The target is SH3 domain-binding glutamic acid-rich-like protein from Neognathae.

Target sequence: MVIRVFVASSSGSVAIKKRQQDVVRFLEANRIEFEEVDITMSEEKRQWMYKNIPEDRQPAQGNPLPPQIFSDDRYCGDYDGFFESKESNTVFSFLGLKPSLASKES

Starting antibody Fv, with heavy (HC) and light (LC) chains each numbered sequentially: VH: QITLKESGPTLVKPTQTLTLTCTFSGFSLSTSGRGISWIRQPPGKALEWLASIFRYLPNVYNPSLKSRLTVTKDTSKNQVVLTMTNMDPVDTATYYCARILRLGSHYWGQGTLVTVSS VL: DIQMTQSPSSLSTSVGDRVTITCRASQDISNNLAWYQQKPGKAPKLLIYDATSLKSGVASRFSGSGSGTDFTFTISSLQPEDVATYFCQQLYGLLLTFGQGTKLEIK

Modelled complex:
Amino acid sequence: MVIRVFVASSSGSVAIKKRQQDVVRFLEANRIEFEEVDITMSEEKRQWMYKNIPEDRQPAQGNPLPPQIFSDDRYCGDYDGFFESKESNTVFSFLGLKPSLASKES
Amino acid sequence: QITLKESGPTLVKPTQTLTLTCTFSGFSLSTSGRGISWIRQPPGKALEWLASIFRYLPNVYNPSLKSRLTVTKDTSKNQVVLTMTNMDPVDTATYYCARILRLGSHYWGQGTLVTVSS
Amino acid sequence: DIQMTQSPSSLSTSVGDRVTITCRASQDISNNLAWYQQKPGKAPKLLIYDATSLKSGVASRFSGSGSGTDFTFTISSLQPEDVATYFCQQLYGLLLTFGQGTKLEIK
Repeated sequence: MVIRVFVASSSGSVAIKKRQQDVVRFLEANRIEFEEVDITMSEEKRQWMYKNIPEDRQPAQGNPLPPQIFSDDRYCGDYDGFFESKESNTVFSFLGLKPSLASKES
Repeated sequence: QITLKESGPTLVKPTQTLTLTCTFSGFSLSTSGRGISWIRQPPGKALEWLASIFRYLPNVYNPSLKSRLTVTKDTSKNQVVLTMTNMDPVDTATYYCARILRLGSHYWGQGTLVTVSS
Repeated sequence: DIQMTQSPSSLSTSVGDRVTITCRASQDISNNLAWYQQKPGKAPKLLIYDATSLKSGVASRFSGSGSGTDFTFTISSLQPEDVATYFCQQLYGLLLTFGQGTKLEIK
């Protein structure tokens, strides 16, 4: 099982870059194995990301924005879902990992 | 296949600076799970973590040794470099680089014995 | 800093016997514990991760249990090739720490 974080490495948005770094820094701090999937120069990876987000979780307008988080091919959520999972102390469950008391102290 | 290998001097004199290089393959610090760590083991003794380096997270160091340790990386060469200053005979140990992540993603180099002696 | 206290420091027993080694963490680390086997001159080999999960390719006689602060490593039936030193290691924090090790020998 591999966590995949879809990112845009050359995004012009400061907010998007910061959100992507926040997700990656959290994964690094918890020593969680993951892959960054950079969609900037890959239409294939971008279309895969768009296609594999469940229809009921797609944005009402426009395309889904990075970061987008998957566990293998299963959609975990976007930055807002990730942030809320940290606030509710459910981030390991959000990532498809066993719950841990460590998330209570981080 | 993921591999790591330590290289550098095997004999160092007291007060000298040790420089060790970890060369790895099968993953990249820019795209794949991270956390290259330096760990040492004195002969017959317990393992001691020294430092870890990441892509985005700042380096972390063993607090008891942090004034003597520096870790740097060269992502294009798949290398991580440990520098440890003011070596002493007590620092004689096998030095390992390792990739240690959750869910059983643990890969160790073979280790290199560094002897600190006059 | 999370300290790992491992016991016993050495153990001598017979082929076929059940072996039990324990580790205690100085604070709650949930399931963030690994068990290693190390033979002389070799790097540590991972046996158990997440306290209870057997690494792929590791014999089923090895097992781990526990959560929180108290952890147990078990060999259900000791084999001659299991002579080694065994370590626990916590993965809860950024600062990695290891147990002192248990040297396992056969009588």

All structures, and all verdicts on whether a change helps, harms or preserves binding, are computed rather than measured.

The first candidate is HC R55N + HC L101K, which on this prediction would make binding much weaker. In the starting design, the initial reference, HC R55 forms a salt bridge with target E36 and a backbone hydrogen bond to target E28, while HC L101 rests against target R31 and E33. Asparagine removes a charge suited to this acidic patch, and lysine adds one at a nonpolar position. Either could contribute, but the candidate has no reliable pose to show which.

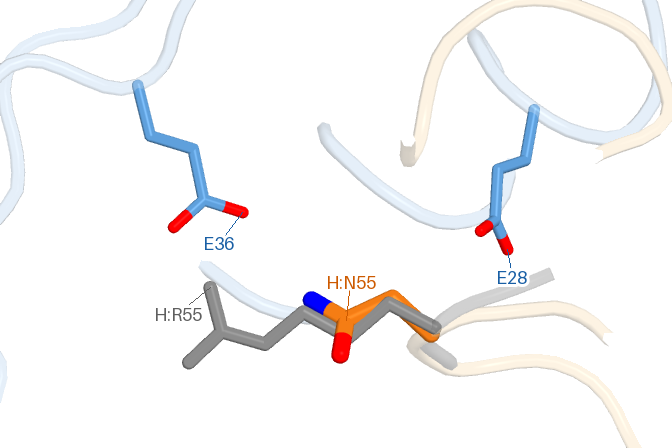
HC R55N beside target E28 and E36, with the old side chain gray, the new one orange and target residues blue. Throughout, dashed lines are the polar contacts of just the one model drawn; a bond that most other predictions lack is treated as absent in the text.

The predicted affinity of HC R34I + HC R55P + HC L57I, set against the reference, comes out far behind. The two arginines supply salt bridges to target E28 and E36 between them, and HC L57 lies against target E28 and A29. Proline lacks an amide hydrogen and may disrupt the backbone bonding of CDR-H2 to target E28, although the new binding mode is unresolved.

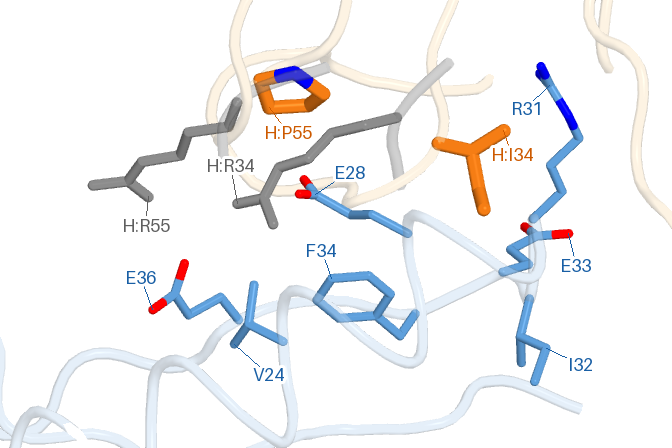
HC R34I + HC R55P near target E28, F34 and E36.

When HC G35R + HC Y56L + HC R99G is modeled, the complex is strongly destabilized. Glycine cannot retain the HC R99 salt bridge to target E33, leucine replaces the ring that meets target V24, and arginine adds bulk at a position with no persistent contact. No dependable structure separates these effects.

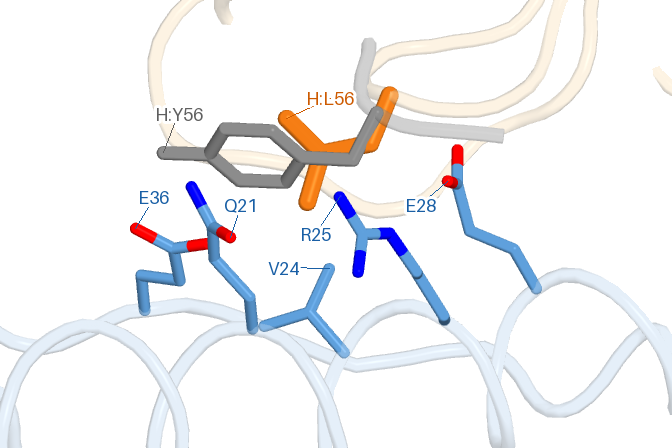
HC Y56L near target V24, R25 and E28.

In silico, the affinity of HC R34I + HC L101G + LC Y92F declines sharply. The substitutions remove the HC R34 salt bridges to target E28 and E36, the leucine against target R31 and E33, and the hydroxyl of a tyrosine beside target A102. With the candidate's placement uncertain, none can be singled out.

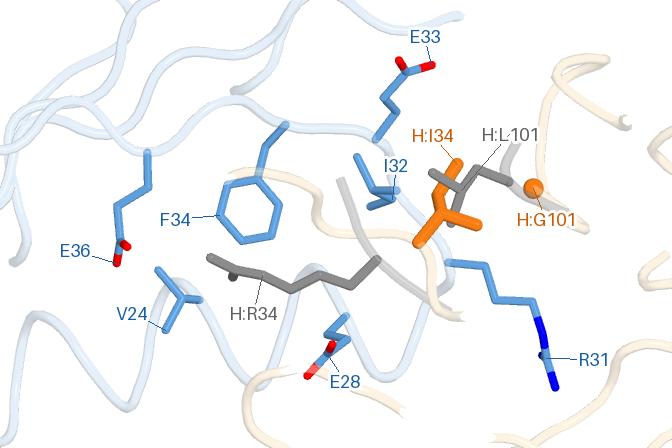
HC R34I + HC L101G near target E28, R31, E33 and E36.

For HC G33Q + HC S52D + HC R102F, the computed effect is highly unfavorable for binding. In the reference, HC G33 grazes target F34, HC S52 hydrogen-bonds to target R31, and HC R102 contacts target R31 and F92. Replacing glycine could crowd CDR-H1, but no trustworthy pose is available to check this.

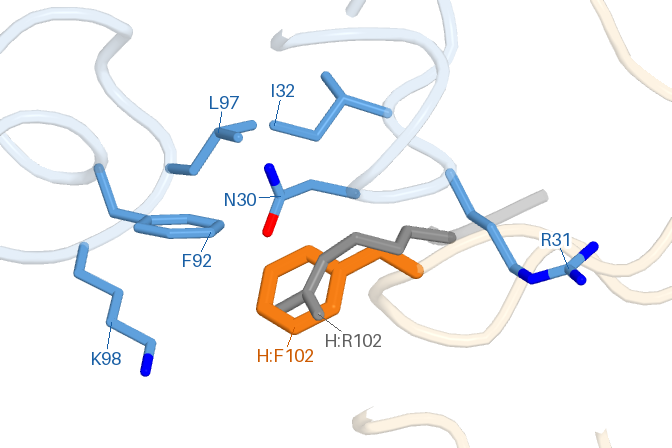
HC R102F near target N30, R31 and F92.

HC Y56S + HC S105G + LC D28E would, as predicted here, make binding far weaker. Serine is probably too small to replace the tyrosine against target V24, and glycine lacks the hydroxyl that bonds to target E33. LC D28 has no stable contact to lose. The candidate's own contacts cannot be assigned.

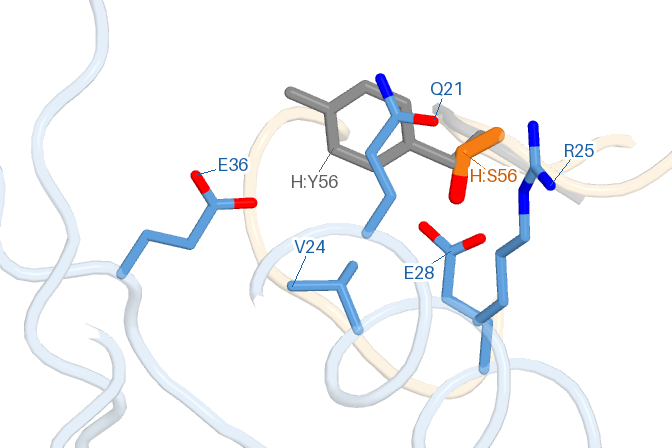
HC Y56S, superimposed on the reference pose, near target V24, R25 and E28.

Set against the reference, HC F54K + LC S30V comes out far behind in predicted affinity. HC F54 lies against target E28, and LC S30 against target S100. Although lysine complements glutamate in charge, no clear pose emerges, so the flat ring may be more useful here. The LC substitution could also be responsible.

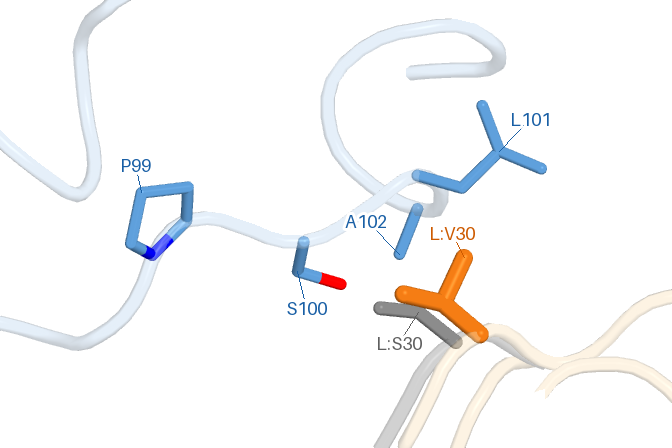
LC S30V, superimposed on the reference pose, near target P99, S100, L101 and A102.

Modeling HC T31H + LC D28M gives a destabilized complex. HC T31 shares a main-chain hydrogen bond with target E36, whereas histidine only brushes target E35, suggesting that the larger ring shifts the loop. Neither residue at LC 28 engages the target steadily. HC R34 gains a salt bridge to target E33, while LC S30 loses contact with target S100.

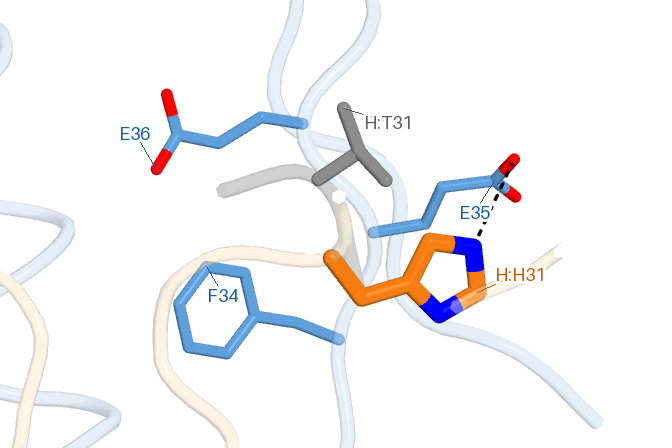
HC T31H beside target F34, E35 and E36.

The computed affinity of HC F54Y + LC K55Q falls steeply relative to the reference. One substitution adds a hydroxyl to the ring against target E28, and the other removes a charge with no regular target partner. The pose becomes uncertain, and the original contacts do not explain so large a loss.

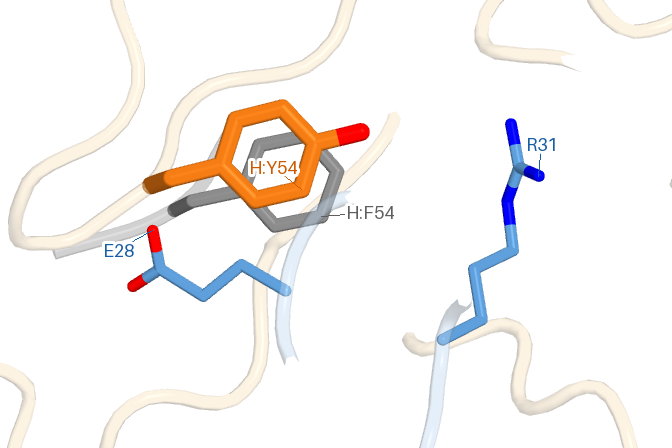
HC F54Y beside target E28 and R31.

For HC S32G + HC F54Y, the predicted effect is favorable for binding, and this candidate becomes the reference. Tyrosine keeps the ring against target E28, and glycine, like serine, only skims the strand around target F34. HC L57 gains contact with target R25, while LC N31 and LC T52 gain hydrogen bonds to the target P99 backbone and target K98, respectively. The bond from HC S52 to target R31 is lost. Since HC F54Y also appears in the preceding candidate, its partner substitution seems to matter, perhaps because glycine lets CDR-H1 settle differently.

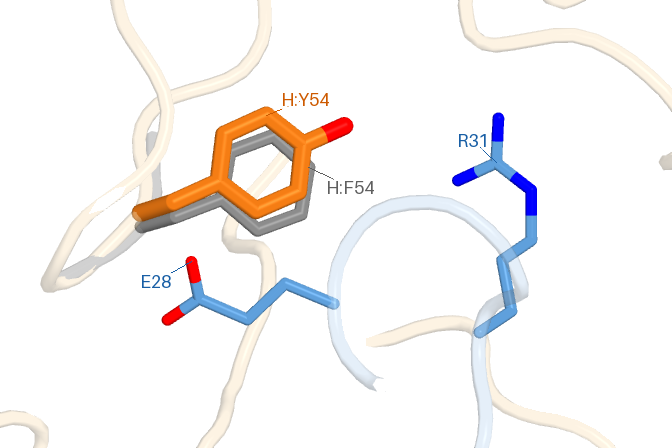
HC F54Y with target E28 and R31.

On this prediction, HC R55A + HC L57I + HC L103K would bind much more weakly than the new reference. Alanine gives up the salt bridge to target E36, isoleucine reshapes a contact with the target helix, and lysine puts a charge near the nonpolar target M1 and L97. Without a credible pose, their contributions remain unknown.

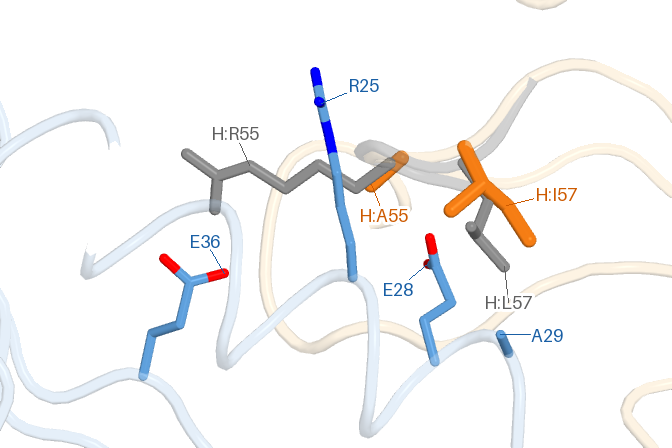
HC R55A + HC L57I near target R25, E28, A29 and E36.

The modeled affinity of HC Y56K + LC T52Y + LC L94Q comes out far behind. In the reference, HC Y56 covers target Q21 and V24, LC T52 bonds to target K98, and LC L94 meets target A29 and E105. Exchanging two packing residues for flexible polar ones plausibly costs nonpolar contact, though the resulting geometry is undetermined.

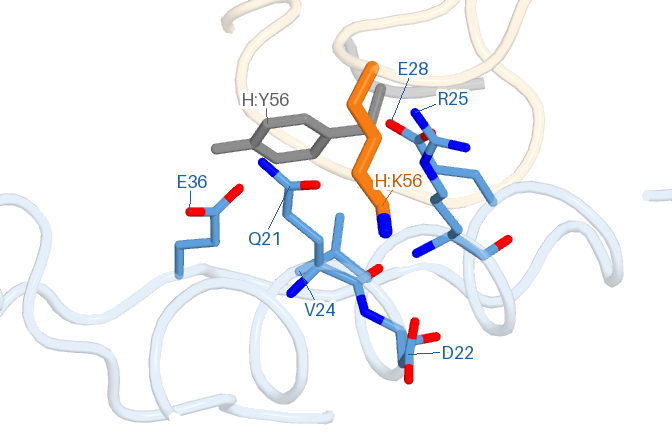
HC Y56K, superimposed on the reference pose, near target Q21, V24, R25 and E28.

When HC R34I + HC R55K + LC N31D is modeled, the complex is stabilized, and all three substitutions are carried forward. Lysine preserves both the salt bridge to target E36 and the backbone bond to target E28. HC 34 trades a hydrogen bond to the target F34 backbone for glancing contact with target E28 and E33. HC G32 now bonds to that backbone instead, HC T31 meets target E33, and HC Y56 reaches target F34. LC 31 loses its bonds to target P99 and S100, neighboring LC contacts lapse, and HC S105 releases target E33. A closer fit of CDR-H1 may outweigh these losses.

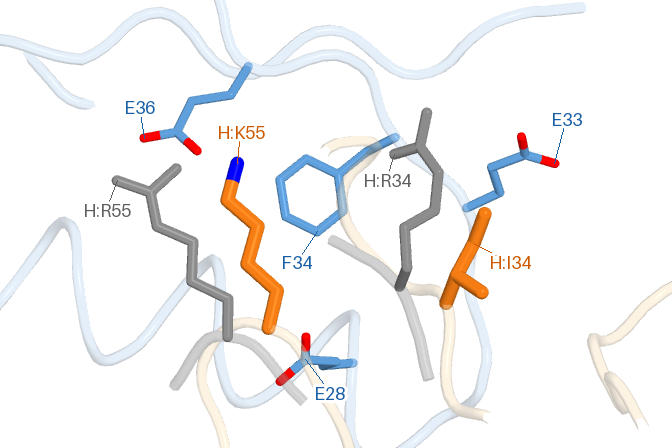
HC R34I + HC R55K near target E28, E33, F34 and E36.

In silico, HC L57I + HC L101G + HC H106D improves on the affinity of the reference and replaces it. Isoleucine retains the leucine contacts with target R25, E28 and A29. Glycine gives up most of the packing at target R31 and E33, and HC 106 has no lasting contact before or after. HC G33 gains a backbone bond to target E28, but the HC K55 salt bridge and the HC R102 bonds to target N30 and R31 disappear. The new bond may help, though the contacts explain the gain only in part.

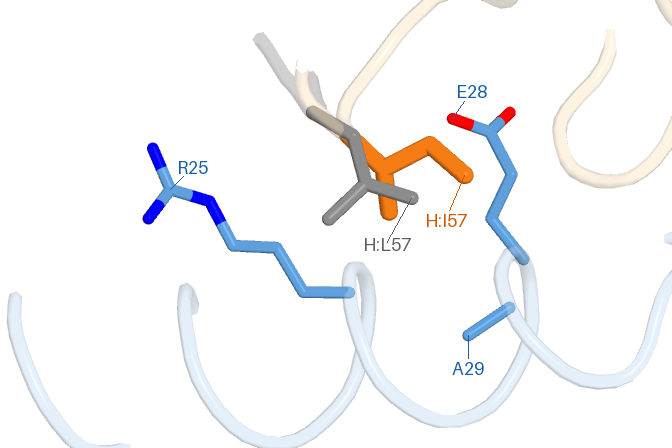
HC L57I beside target R25, E28 and A29.

For HC I100E + LC N32D + LC L94Q, the computed effect is unfavorable for binding. Neither new carboxylate finds a salt bridge: HC 100 still just grazes target R31, and LC 32 stays unengaged. Glutamine loses the leucine contact with target A29, and the neighboring LC G93 loses its backbone bond to target R31. Leucine may therefore help hold CDR-L3 in place.

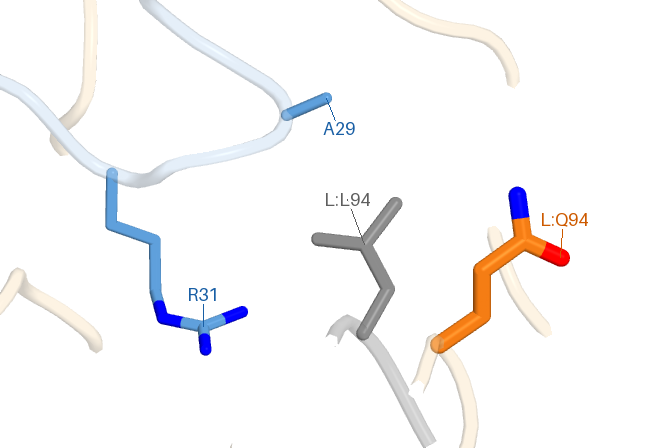
LC L94Q beside target A29 and R31.

HC S30G + LC S30T + LC L91I is predicted to leave binding about the same, and the reference is kept. HC 30 remains in marginal contact with target E35, and LC 30 has no steady partner in either form. LC 91 keeps its hydrogen bond to target R31, presumably because the bond uses its backbone.

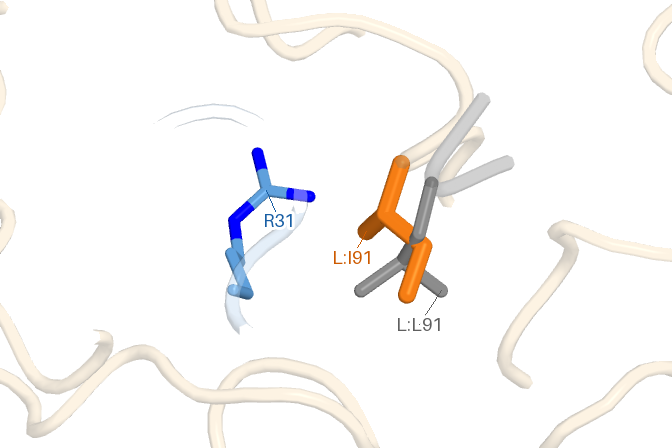
LC L91I beside target R31.

The best design carries HC S32G + HC R34I + HC F54Y + HC R55K + HC L57I + HC L101G + HC H106D + LC N31D. It is predicted to bind far better than the starting design, with a confidently modeled interface.

Final sequence: VH: QITLKESGPTLVKPTQTLTLTCTFSGFSLSTGGIGISWIRQPPGKALEWLASIYKYIPNVYNPSLKSRLTVTKDTSKNQVVLTMTNMDPVDTATYYCARIGRLGSDYWGQGTLVTVSS VL: DIQMTQSPSSLSTSVGDRVTITCRASQDISDNLAWYQQKPGKAPKLLIYDATSLKSGVASRFSGSGSGTDFTFTISSLQPEDVATYFCQQLYGLLLTFGQGTKLEIK

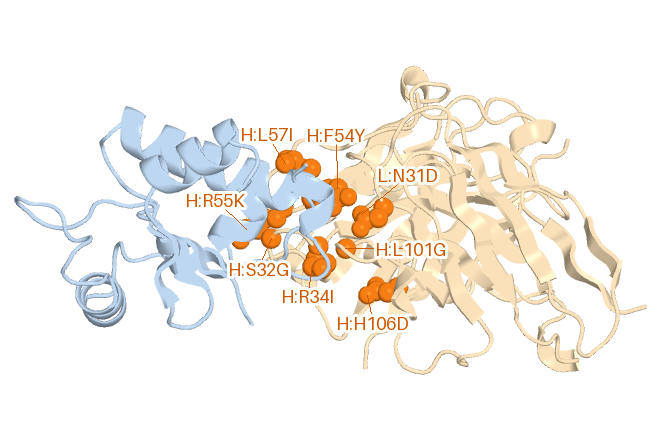
The final complex, with the target pale blue, the binder pale orange and side chains that differ from the start as orange spheres.

The predictions favor a binder that grips the target helix around E28, and the nearby target stretch from R31 to E36, with extensive backbone hydrogen bonding. The backbones of HC G33, K55, Y56 and I57 converge on target E28, HC G32 pairs with target F34, and LC L91 and G93 hold target R31.

Around these bonds, the favored residues are threonine at HC 31, glycines at HC 32 and 33, aromatic rings at HC 54 and 56, and aliphatic side chains at HC 57 and LC 94 against target A29. Every improved design keeps a basic residue at HC 55, although its salt bridge does not always persist, and arginine at HC 102, which packs against target R31 in the final complex.

The predictions disfavor candidates that remove the CDR-H2 rings, neutralize HC 55, place histidine at HC 31 or make LC 94 polar. These preferences are inferred from combined substitutions, and context matters: HC R34I, HC F54Y, HC L57I and HC L101G each occur both in a candidate with much weaker predicted binding and in the best design.